# Designing a two-helix binder for a histidine kinase surface

Some protein surfaces offer a binder one obvious greasy pocket. This one does not. It is a mostly helical face where leucines, valines and isoleucines sit among acidic side chains, with a few lysines and a histidine mixed in. A binder has to cover the nonpolar patches while giving the charged groups suitable partners, and a side chain that suits one spot can be wrong a few ångströms away.

The target is a sensor histidine kinase from Enterococcaceae, a member of a family that bacteria use to sense and respond to their surroundings. The sequence shown may be a single domain of it. Every structure and every binding outcome below was computed, not measured at the bench.

Target sequence: MDTNTFIHKVLDSFQLLAEEQEKQLIFKENKSFNADIDVVKLHQVLLILLDNAFKYTKTGDSINVTSSLTNKKQWEVSIKNFEPHINEDKLNHIFTKFYREDDSRNKETGGNGLGLSIAKQIVEEHGGNIQAKNLTPVGVSFTFRLPLMHVKKPKH

Starting binder: MDKDIKRFINLLELFAEAIKKLINTPDNEESKKEKEQIIQYLIYLMELIIRVLKRILKKLEKQ

The two are predicted to dock like this:
């Protein structure tokens, strides 16, 4: 599947949310390439990361998505927004099962405490890696990298 | 075609694909993680579908 086409399909469902919340969702296109994409699983990864980014992005601010091919022939997707830095201790554990970034008592939204751990699990099952970083001077990025040629090995 | 109708159709296609994966996933301990992943995905897709339908309904009420 063409990688830019896949990203556009995912982001299209979030353009409605961006409009409703008065936020900008920006995709900076690079050269597209074909990849063997598990559409369901990778769409889930992007939904988790985008849902997280929208939760912590203020009205009037932007969420920036990039998709590119690294020098090591990995598909790299990055989601960056202008949110406050995450505490370093929390950042080190942000992908841990049952961790919640937000200690809010508000449970009325559809968010869950398993989202980021599921994203990491899926990325690692596809032979990739995922990381979060604080950006200078402000903001956070979530980045995953997948090999273009990975061996899916089903377990019984 | 209206953008919101296109979004709705695309989300339904993804939902159907996720259901196919769930049906084809064995009901055993070895597949428990995969089933949990698919179920969480289906829940989130339903939330997006409902959001799009509400927008479509609002547009019809304005006509």
């Amino acid at each position: 599947m063409d990688t830019n086409t896949f990203i556009h399909k995912v982001l299209d469902s979030f353009q409605l949310l961006a409009e409703e919340q008065e936020k900008q969702l920006i995709f900076k296109e690079n050269k597209s390439f074909n990849a063997d994409i598990d559409v369901v699983k990778l769409h889930q990864v992007l939904l988790i990361l985008l849902d997280n980014a929208f939760k912590y992005t203020k009205t009037g601010d932007s969420i920036n998505v990039t998709s590119s091919l690294t020098n090591k022939k990995q598909w790299e997707v990055s989601i960056k927004n202008f949110e406050p830095h995450i505490n370093e201790d929390k950042l080190n554990h942000i992908f841990t099962k049952f961790y919640r970034e937000d200690d809010s008592r508000n449970k009325e939204t559809g968010g869950n405490g398993l989202g980021l751990s599921i994203a990491k699990q899926i990325v690692e099952e596809h032979g990739g890696n995922i990381q979060a970083k604080n950006l200078t001077p402000v903001g956070v990025s979530f980045t995953f990298r997948l090999p273009l040629m990975h061996v899916k090995k089903p377990k019984h | 075609m209206d953008k919101d109708i296109k979004r709705f159709i695309n989300l339904l296609e993804l939902f159907a694909e996720a259901i196919k994966k769930l049906i084809n996933t064995p009901d055993n301990e070895e597949s428990k993680k995969e089933k949990e992943q698919i179920i969480q995905y289906l829940i989130y897709l339903m939330e997006l579908i409902i959001r799009v339908l509400k927008r479509i309904l609002k547009k019809l009420e304005k006509q």

The starting binder is a 63-residue minibinder that meets the target with two helices. On helix 1, its R7 reached the backbone of target D12, L14 rested against H43, and K21 paired with D38. On helix 2, Y41 covered V40, H43, Q44 and L47, Q37 hydrogen-bonded to K41, Q121 and E125, and R55 paired with E19. Each design below was compared with the template, meaning the best version so far.

## K21R on helix 1

Binding of the target by this binder after K21R was predicted to improve, so R21 entered the template. Binder K21 had formed a salt bridge with target D38 and lain against V40, and R21 did both as well. Arginine keeps the positive charge that suits an acidic partner, but the local contacts do not explain the gain. Elsewhere, binder R7 now also lay against D12, and R51 formed a salt bridge with E20.

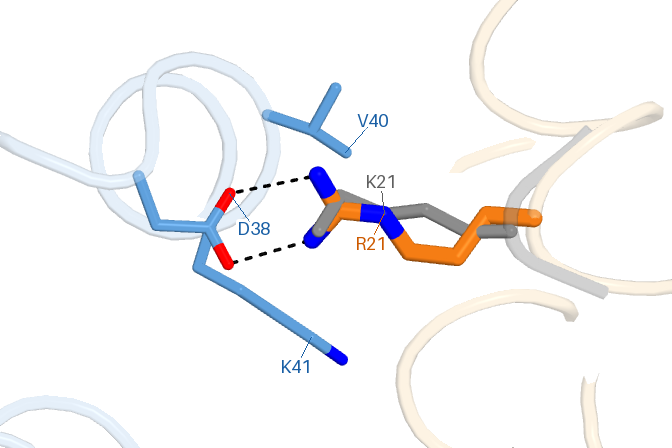
Close-up of K21R, with the old side chain in gray, the new one in orange and target residues D38, V40 and K41 in blue. In every panel, a dashed line is a polar contact in that particular model; only those that persist from model to model count as bonds in the text.

## R51V on helix 2

Under the R51V variant, predicted interaction with the target was about the same, and the template kept R51. In the template, this arginine paired with target E20. The much shorter V51 gave up that salt bridge and made only slight contact with L17, while binder L48 gained contact with F14. Valine is nonpolar and suits a leucine neighbor, which may have offset the lost charge pairing.

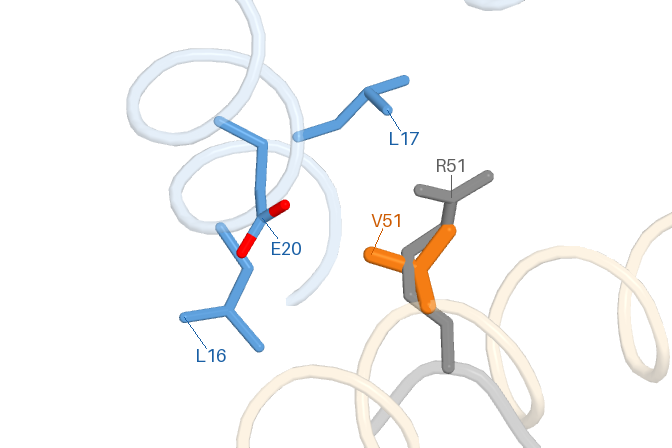
Close-up of R51V, showing target residues L16, L17 and E20.

## L45V on helix 2

L45V, when placed in the template, left computed binding roughly where it was, and L45 stayed. Binder L45 sat at the edge of the contact area, lightly touching target H43 and L47, and V45 did the same. Swapping one nonpolar side chain for a slightly smaller one probably matters little where contact is this thin. Binder K33 did lose its contact with Q121, with no clear cost.

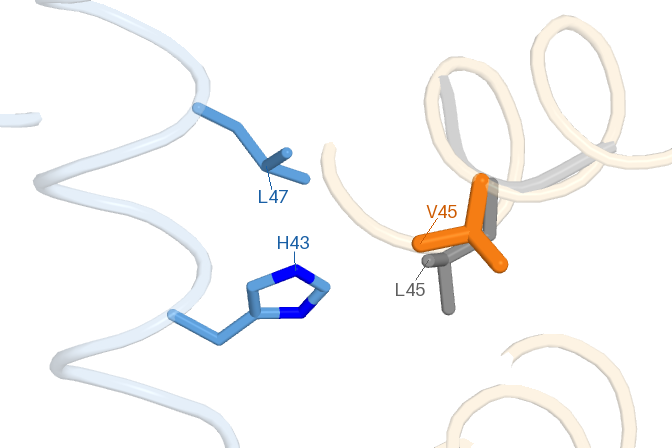
Close-up of L45V, showing target residues H43 and L47.

## L14Q on helix 1

When L14Q was introduced, the modelled complex with the target was weaker, so the template kept L14. The leucine lay against target H43. Q14 held that contact and added a hydrogen bond to H43, while binder R21 moved into contact with K41. On paper that is more interaction, not less. A likely reason for the loss is that glutamine is polar and gives up the nonpolar cover that leucine provided.

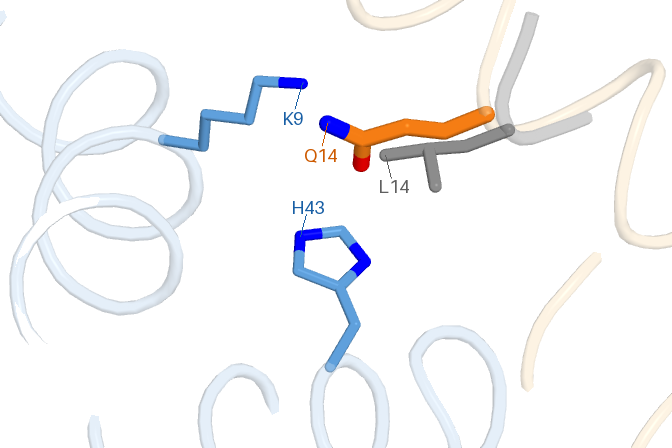
Close-up of L14Q, showing target residues K9 and H43.

## R7K on helix 1

R7K was expected to weaken the complex with the target, and R7 remained in the template. Binder R7 was busy: its side chain hydrogen-bonded to the backbone of target D12, paired with that residue's acidic side chain, and lay against L16. The model could not place K7 with any confidence. Lysine has the same charge, so charge alone seems not to be enough here. Arginine's larger head group can form more hydrogen bonds at once, which probably matters.

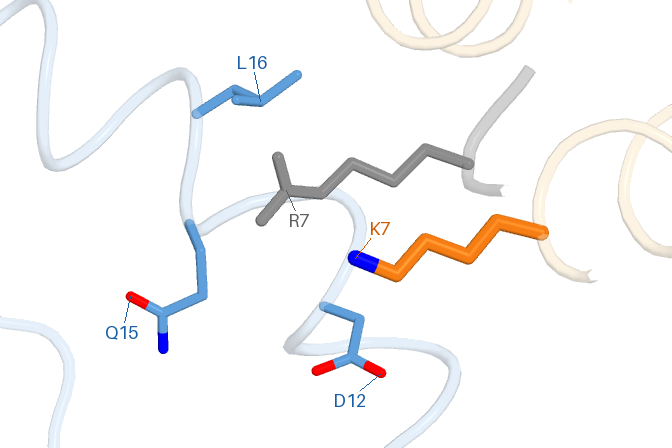
Close-up of R7K, showing target residues D12, Q15 and L16.

## K3R on helix 1

In the presence of K3R, predicted binding to the target appeared enhanced, and R3 was carried forward. Near the start of helix 1, binder K3 had made no lasting contact with the target. R3 formed a salt bridge with D12, the same acidic residue that R7 engages. Gaining a partner of opposite charge where there had been none is a plausible source of the improvement.

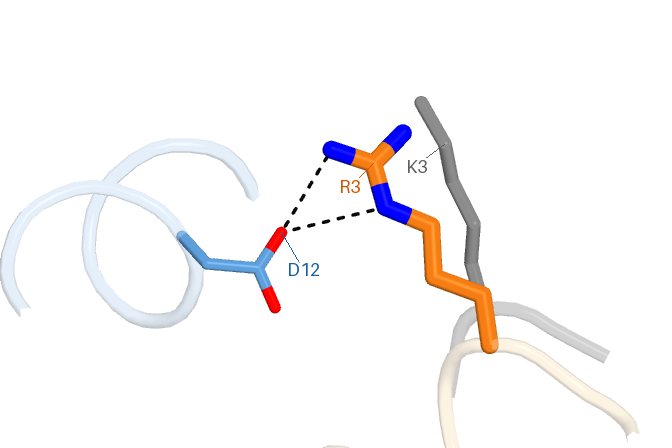
Close-up of K3R, showing target residue D12.

## R7Y on helix 1

Binding of the target by this binder after R7Y was predicted to deteriorate, and the template again kept R7. Y7 settled against target S13 and L16, and binder D4 came into contact with L16 too. What disappeared was everything R7 had done with D12: the hydrogen bond to its backbone, the salt bridge and the close contact. Tyrosine carries no positive charge to offer an acidic residue, and the added contacts apparently did not make up for that.

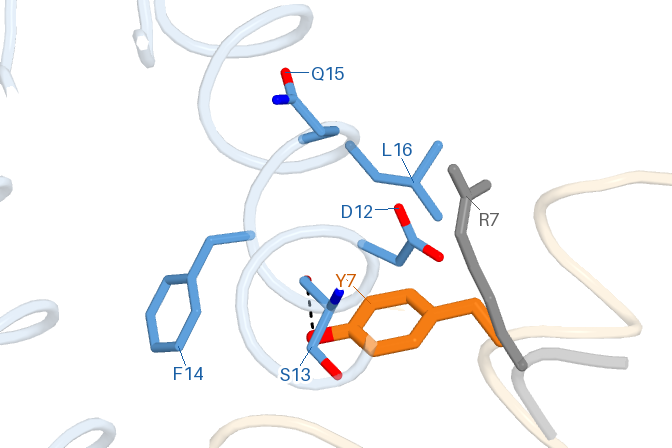
Close-up of R7Y, showing target residues D12, S13, F14, Q15 and L16.

## Y41T on helix 2

Under the Y41T variant, interaction with the target was predicted to be strongly disfavoured, so Y41 stayed. Binder Y41 lay across target V40, H43, Q44 and L47 and hydrogen-bonded to H43. T41 had no reliably modelled position. Threonine keeps a hydroxyl but has no aromatic ring, so it is probably too small to cover this patch.

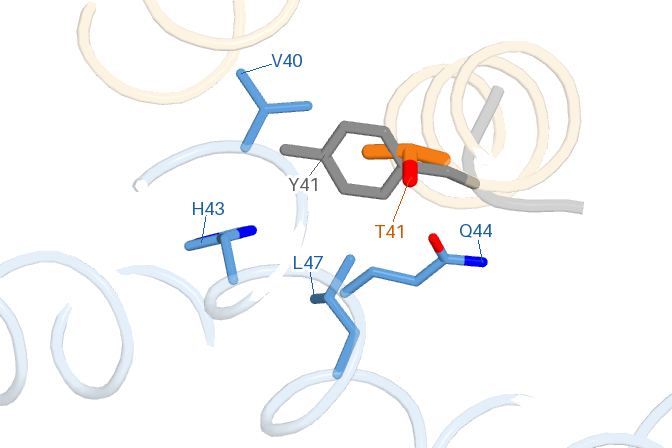
Close-up of Y41T, showing target residues V40, H43, Q44 and L47.

## Q37E on helix 2

Q37E, when placed in the template, unfavorably shifted predicted binding to the target, and Q37 was kept. The neutral Q37 hydrogen-bonded to target K41, Q121 and E125 and touched I122, while its backbone bonded to Q44. E37 kept the backbone bond and paired with K41, but it sat close to E125, another negative charge. Binder E34 also lost its own salt bridge with K41. Repulsion from E125 is a reasonable explanation, as the new pairing largely replaced an old one.

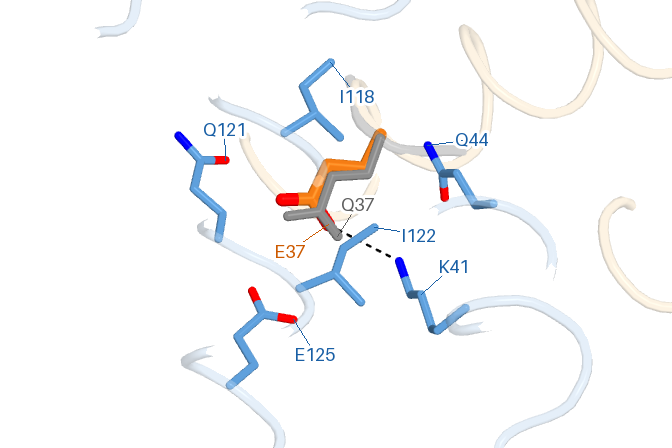
Close-up of Q37E, showing target residues K41, Q44, I118, Q121, I122 and E125.

## R51E on helix 2

When R51E was introduced, the modelled complex with the target was far weaker, and R51 remained. The arginine paired with target E20 and lay against it. E51 could not be placed with confidence. Reversing the charge puts a negative group where a negative partner waits, so repulsion is the likely problem.

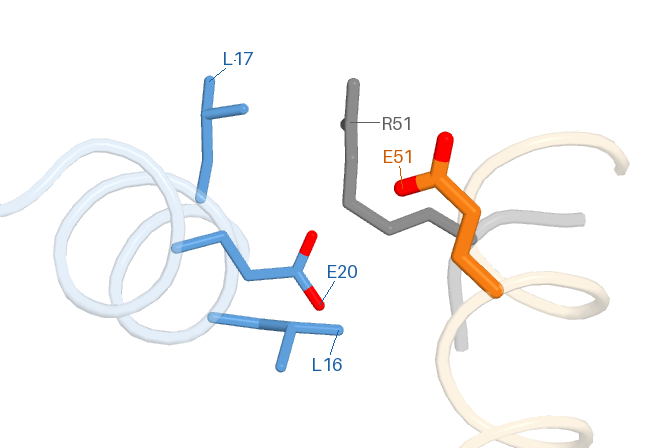
Close-up of R51E, showing target residues L16, L17 and E20.

## D4E on helix 1

D4E was expected to weaken the complex with the target, and the template kept D4. Both D4 and the slightly longer E4 only grazed target L16. Farther away, binder E34 lost its salt bridge with K41, though it also moved out of its uncomfortable closeness to E125. The contacts give no firm reason for the result.

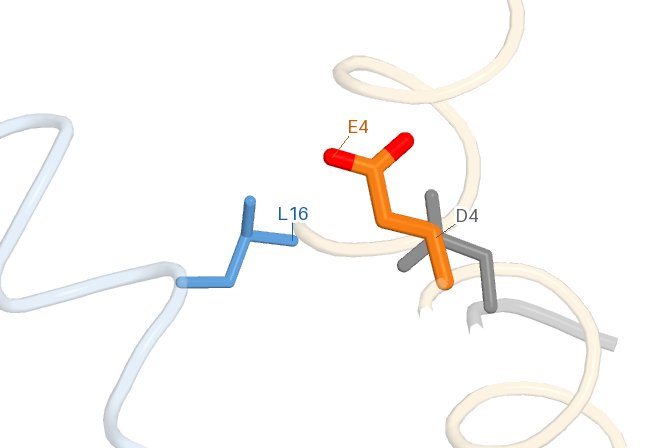
Close-up of D4E, showing target residue L16.

## R51N on helix 2

In the presence of R51N, predicted binding to the target appeared sharply diminished, so R51 stayed once more. As with E51, the model found no dependable position for N51, and the contact and salt bridge with target E20 were gone. Asparagine is short and polar: it brings neither a positive charge for E20 nor a nonpolar surface for the nearby leucines, which may be why it fared so badly.

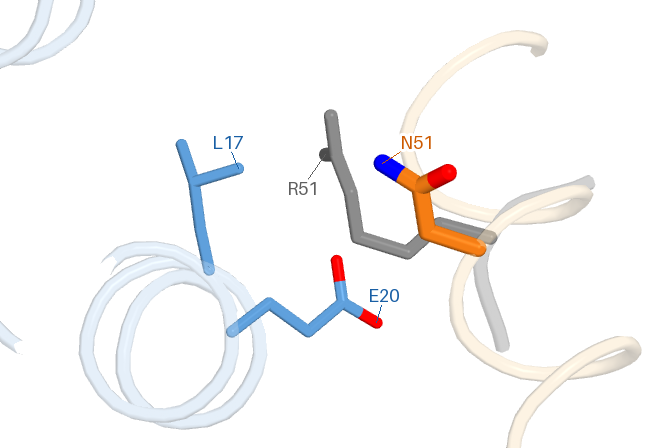
Close-up of R51N, showing target residues L17 and E20.

## L14Y on helix 1

Binding of the target by this binder after L14Y was predicted to improve, and Y14 joined the template. Where L14 had touched only target H43, Y14 lay against both H43 and V40. Binder L48 also regained contact with F14. The larger aromatic side chain probably helps by covering more of this surface, something the polar Q14 did not do.

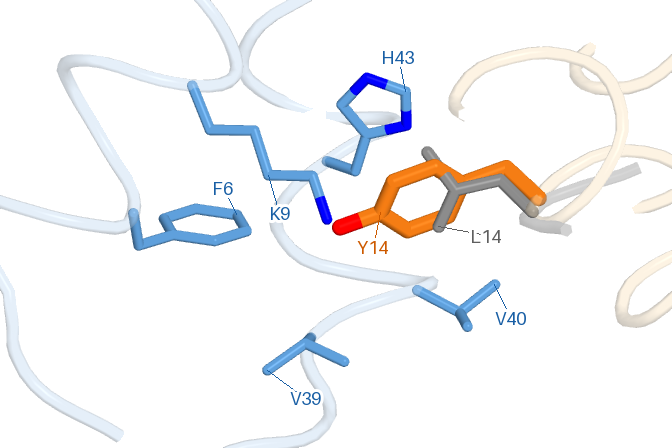
Close-up of L14Y, showing target residues F6, K9, V39, V40 and H43.

## Q37N on helix 2

Under the Q37N variant, predicted interaction with the target was about the same, and Q37 was retained. The shorter N37 lost the side-chain hydrogen bonds to target K41, Q121 and E125 and the contact with I122. It kept the backbone bond to Q44 and the contact with I118, and binder Y44 moved against L47. Those side-chain bonds may be worth less than their number suggests. Unlike E37, N37 is neutral, so it adds no repulsion near E125.

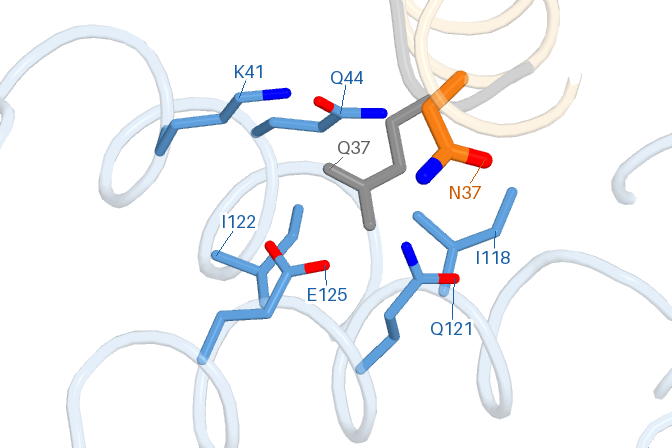
Close-up of Q37N, showing target residues K41, Q44, I118, Q121, I122 and E125.

## Y41F on helix 2

Y41F, when placed in the template, shifted predicted binding to the target strongly in the unfavorable direction, so Y41 was kept. This substitution removes only a hydroxyl, yet F41 had no confident placement, and the contacts with V40, H43, Q44 and L47 went with it. The lost hydrogen bond to H43 is the likeliest cause. Beside the result for T41, this suggests that the ring and the hydroxyl are needed together.

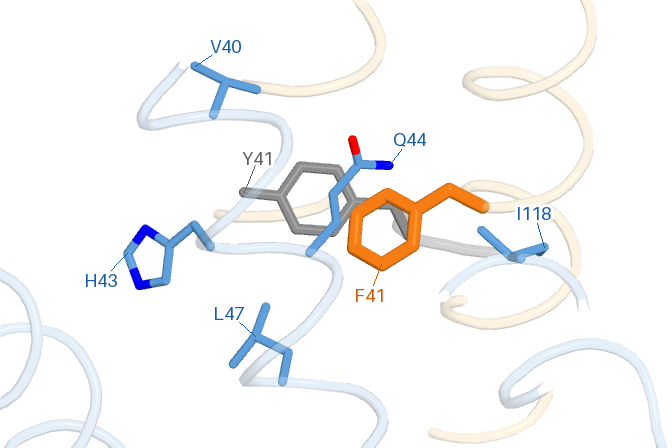
Close-up of Y41F, showing target residues V40, H43, Q44, L47 and I118.

## R3Q on helix 1

When R3Q was introduced, the modelled complex with the target was little different, and R3 stayed. R3 had paired with target D12 through a salt bridge, and Q3 reached the same residue with a hydrogen bond. Elsewhere, binder Y44 gained contact with L47 while L48 lost F14. A polar link to D12 may be what counts here, with full charge less important.

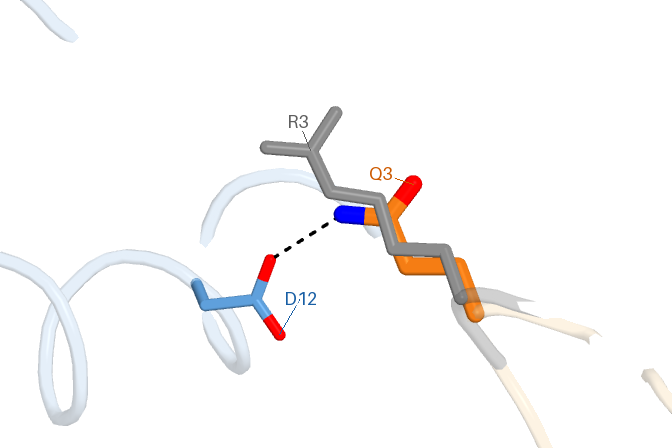
Close-up of R3Q, showing target residue D12.

## N10Y on helix 1

N10Y was expected to strengthen the complex with the target, and Y10 was carried forward. Both N10 and Y10 lay against target K9, so the type of contact did not change. The bigger aromatic side chain may simply cover the lysine better. Binder R55 also gained a salt bridge with E20, and the two effects cannot be separated.

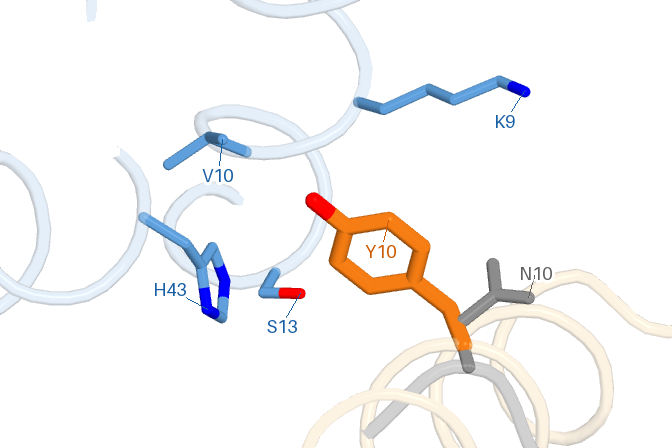
Close-up of N10Y, showing target residues K9, V10, S13 and H43.

## R51M on helix 2

In the presence of R51M, predicted binding to the target appeared diminished, and R51 remained. Both R51 and M51 lay against target L16 and L17, so the local contacts held, though binder R7 lost its touch on L16. The contacts do not settle the reason, especially as the equally uncharged V51 had matched an earlier template.

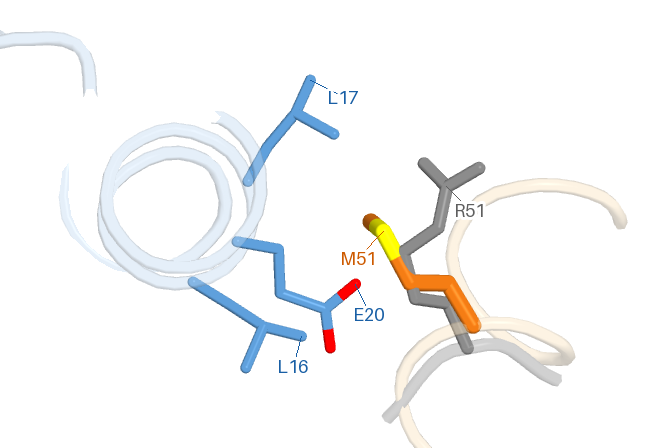
Close-up of R51M, showing target residues L16, L17 and E20.

## The final design

The best design carries K3R, N10Y, L14Y and K21R, and its predicted binding is far better than that of the starting binder.

Final binder: MDRDIKRFIYLLEYFAEAIKRLINTPDNEESKKEKEQIIQYLIYLMELIIRVLKRILKKLEKQ

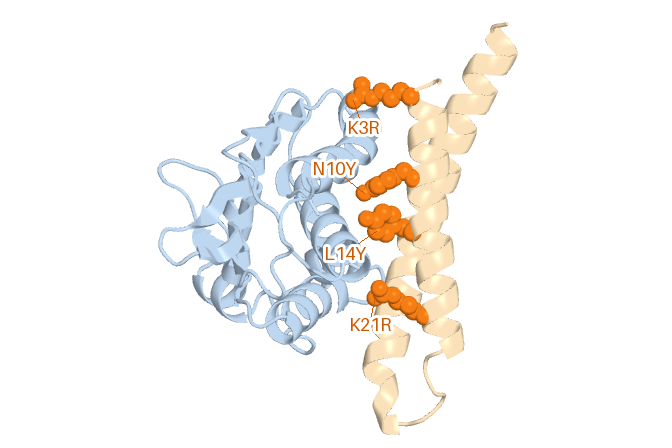
The whole final complex, with the target in pale blue, the binder in pale orange and the side chains that differ from the start as orange spheres.

## What this target wants from a binder

The predictions favor a binder whose helix 1 offers arginines to the acidic residues and aromatics to the surface between them. Arginine at position 7 looks hardest to replace on that helix: neither lysine nor tyrosine kept its links to target D12. Position 3 should also reach D12, and arginine and glutamine were predicted to do so about equally well. Arginine at 21 was favored over lysine beside D38, for reasons the contacts leave open.

Tyrosine suits positions 10 and 14, near K9 and near V40 and H43. At 14, the predictions favor broad aromatic cover over leucine, and leucine over polar glutamine.

On helix 2, tyrosine at 41 is the anchor, and losing either its ring or its hydroxyl was predicted to be very costly. Position 37 is best kept neutral: asparagine was tolerated, but glutamate, close to E125, was not. Arginine remains the safest choice at 51, beside L16, L17 and E20. Glutamate and asparagine there are the clearest things to avoid, methionine was also disfavoured, and valine was tolerated only in an earlier template. Position 45, at the thin edge of the contact, accepts either leucine or valine.

The broader lesson is that counting contacts is not enough. Some substitutions added interactions and were still predicted to bind less well, while others lost several at little cost. What seems to matter is whether a side chain's size, polarity and charge all fit its particular neighbors.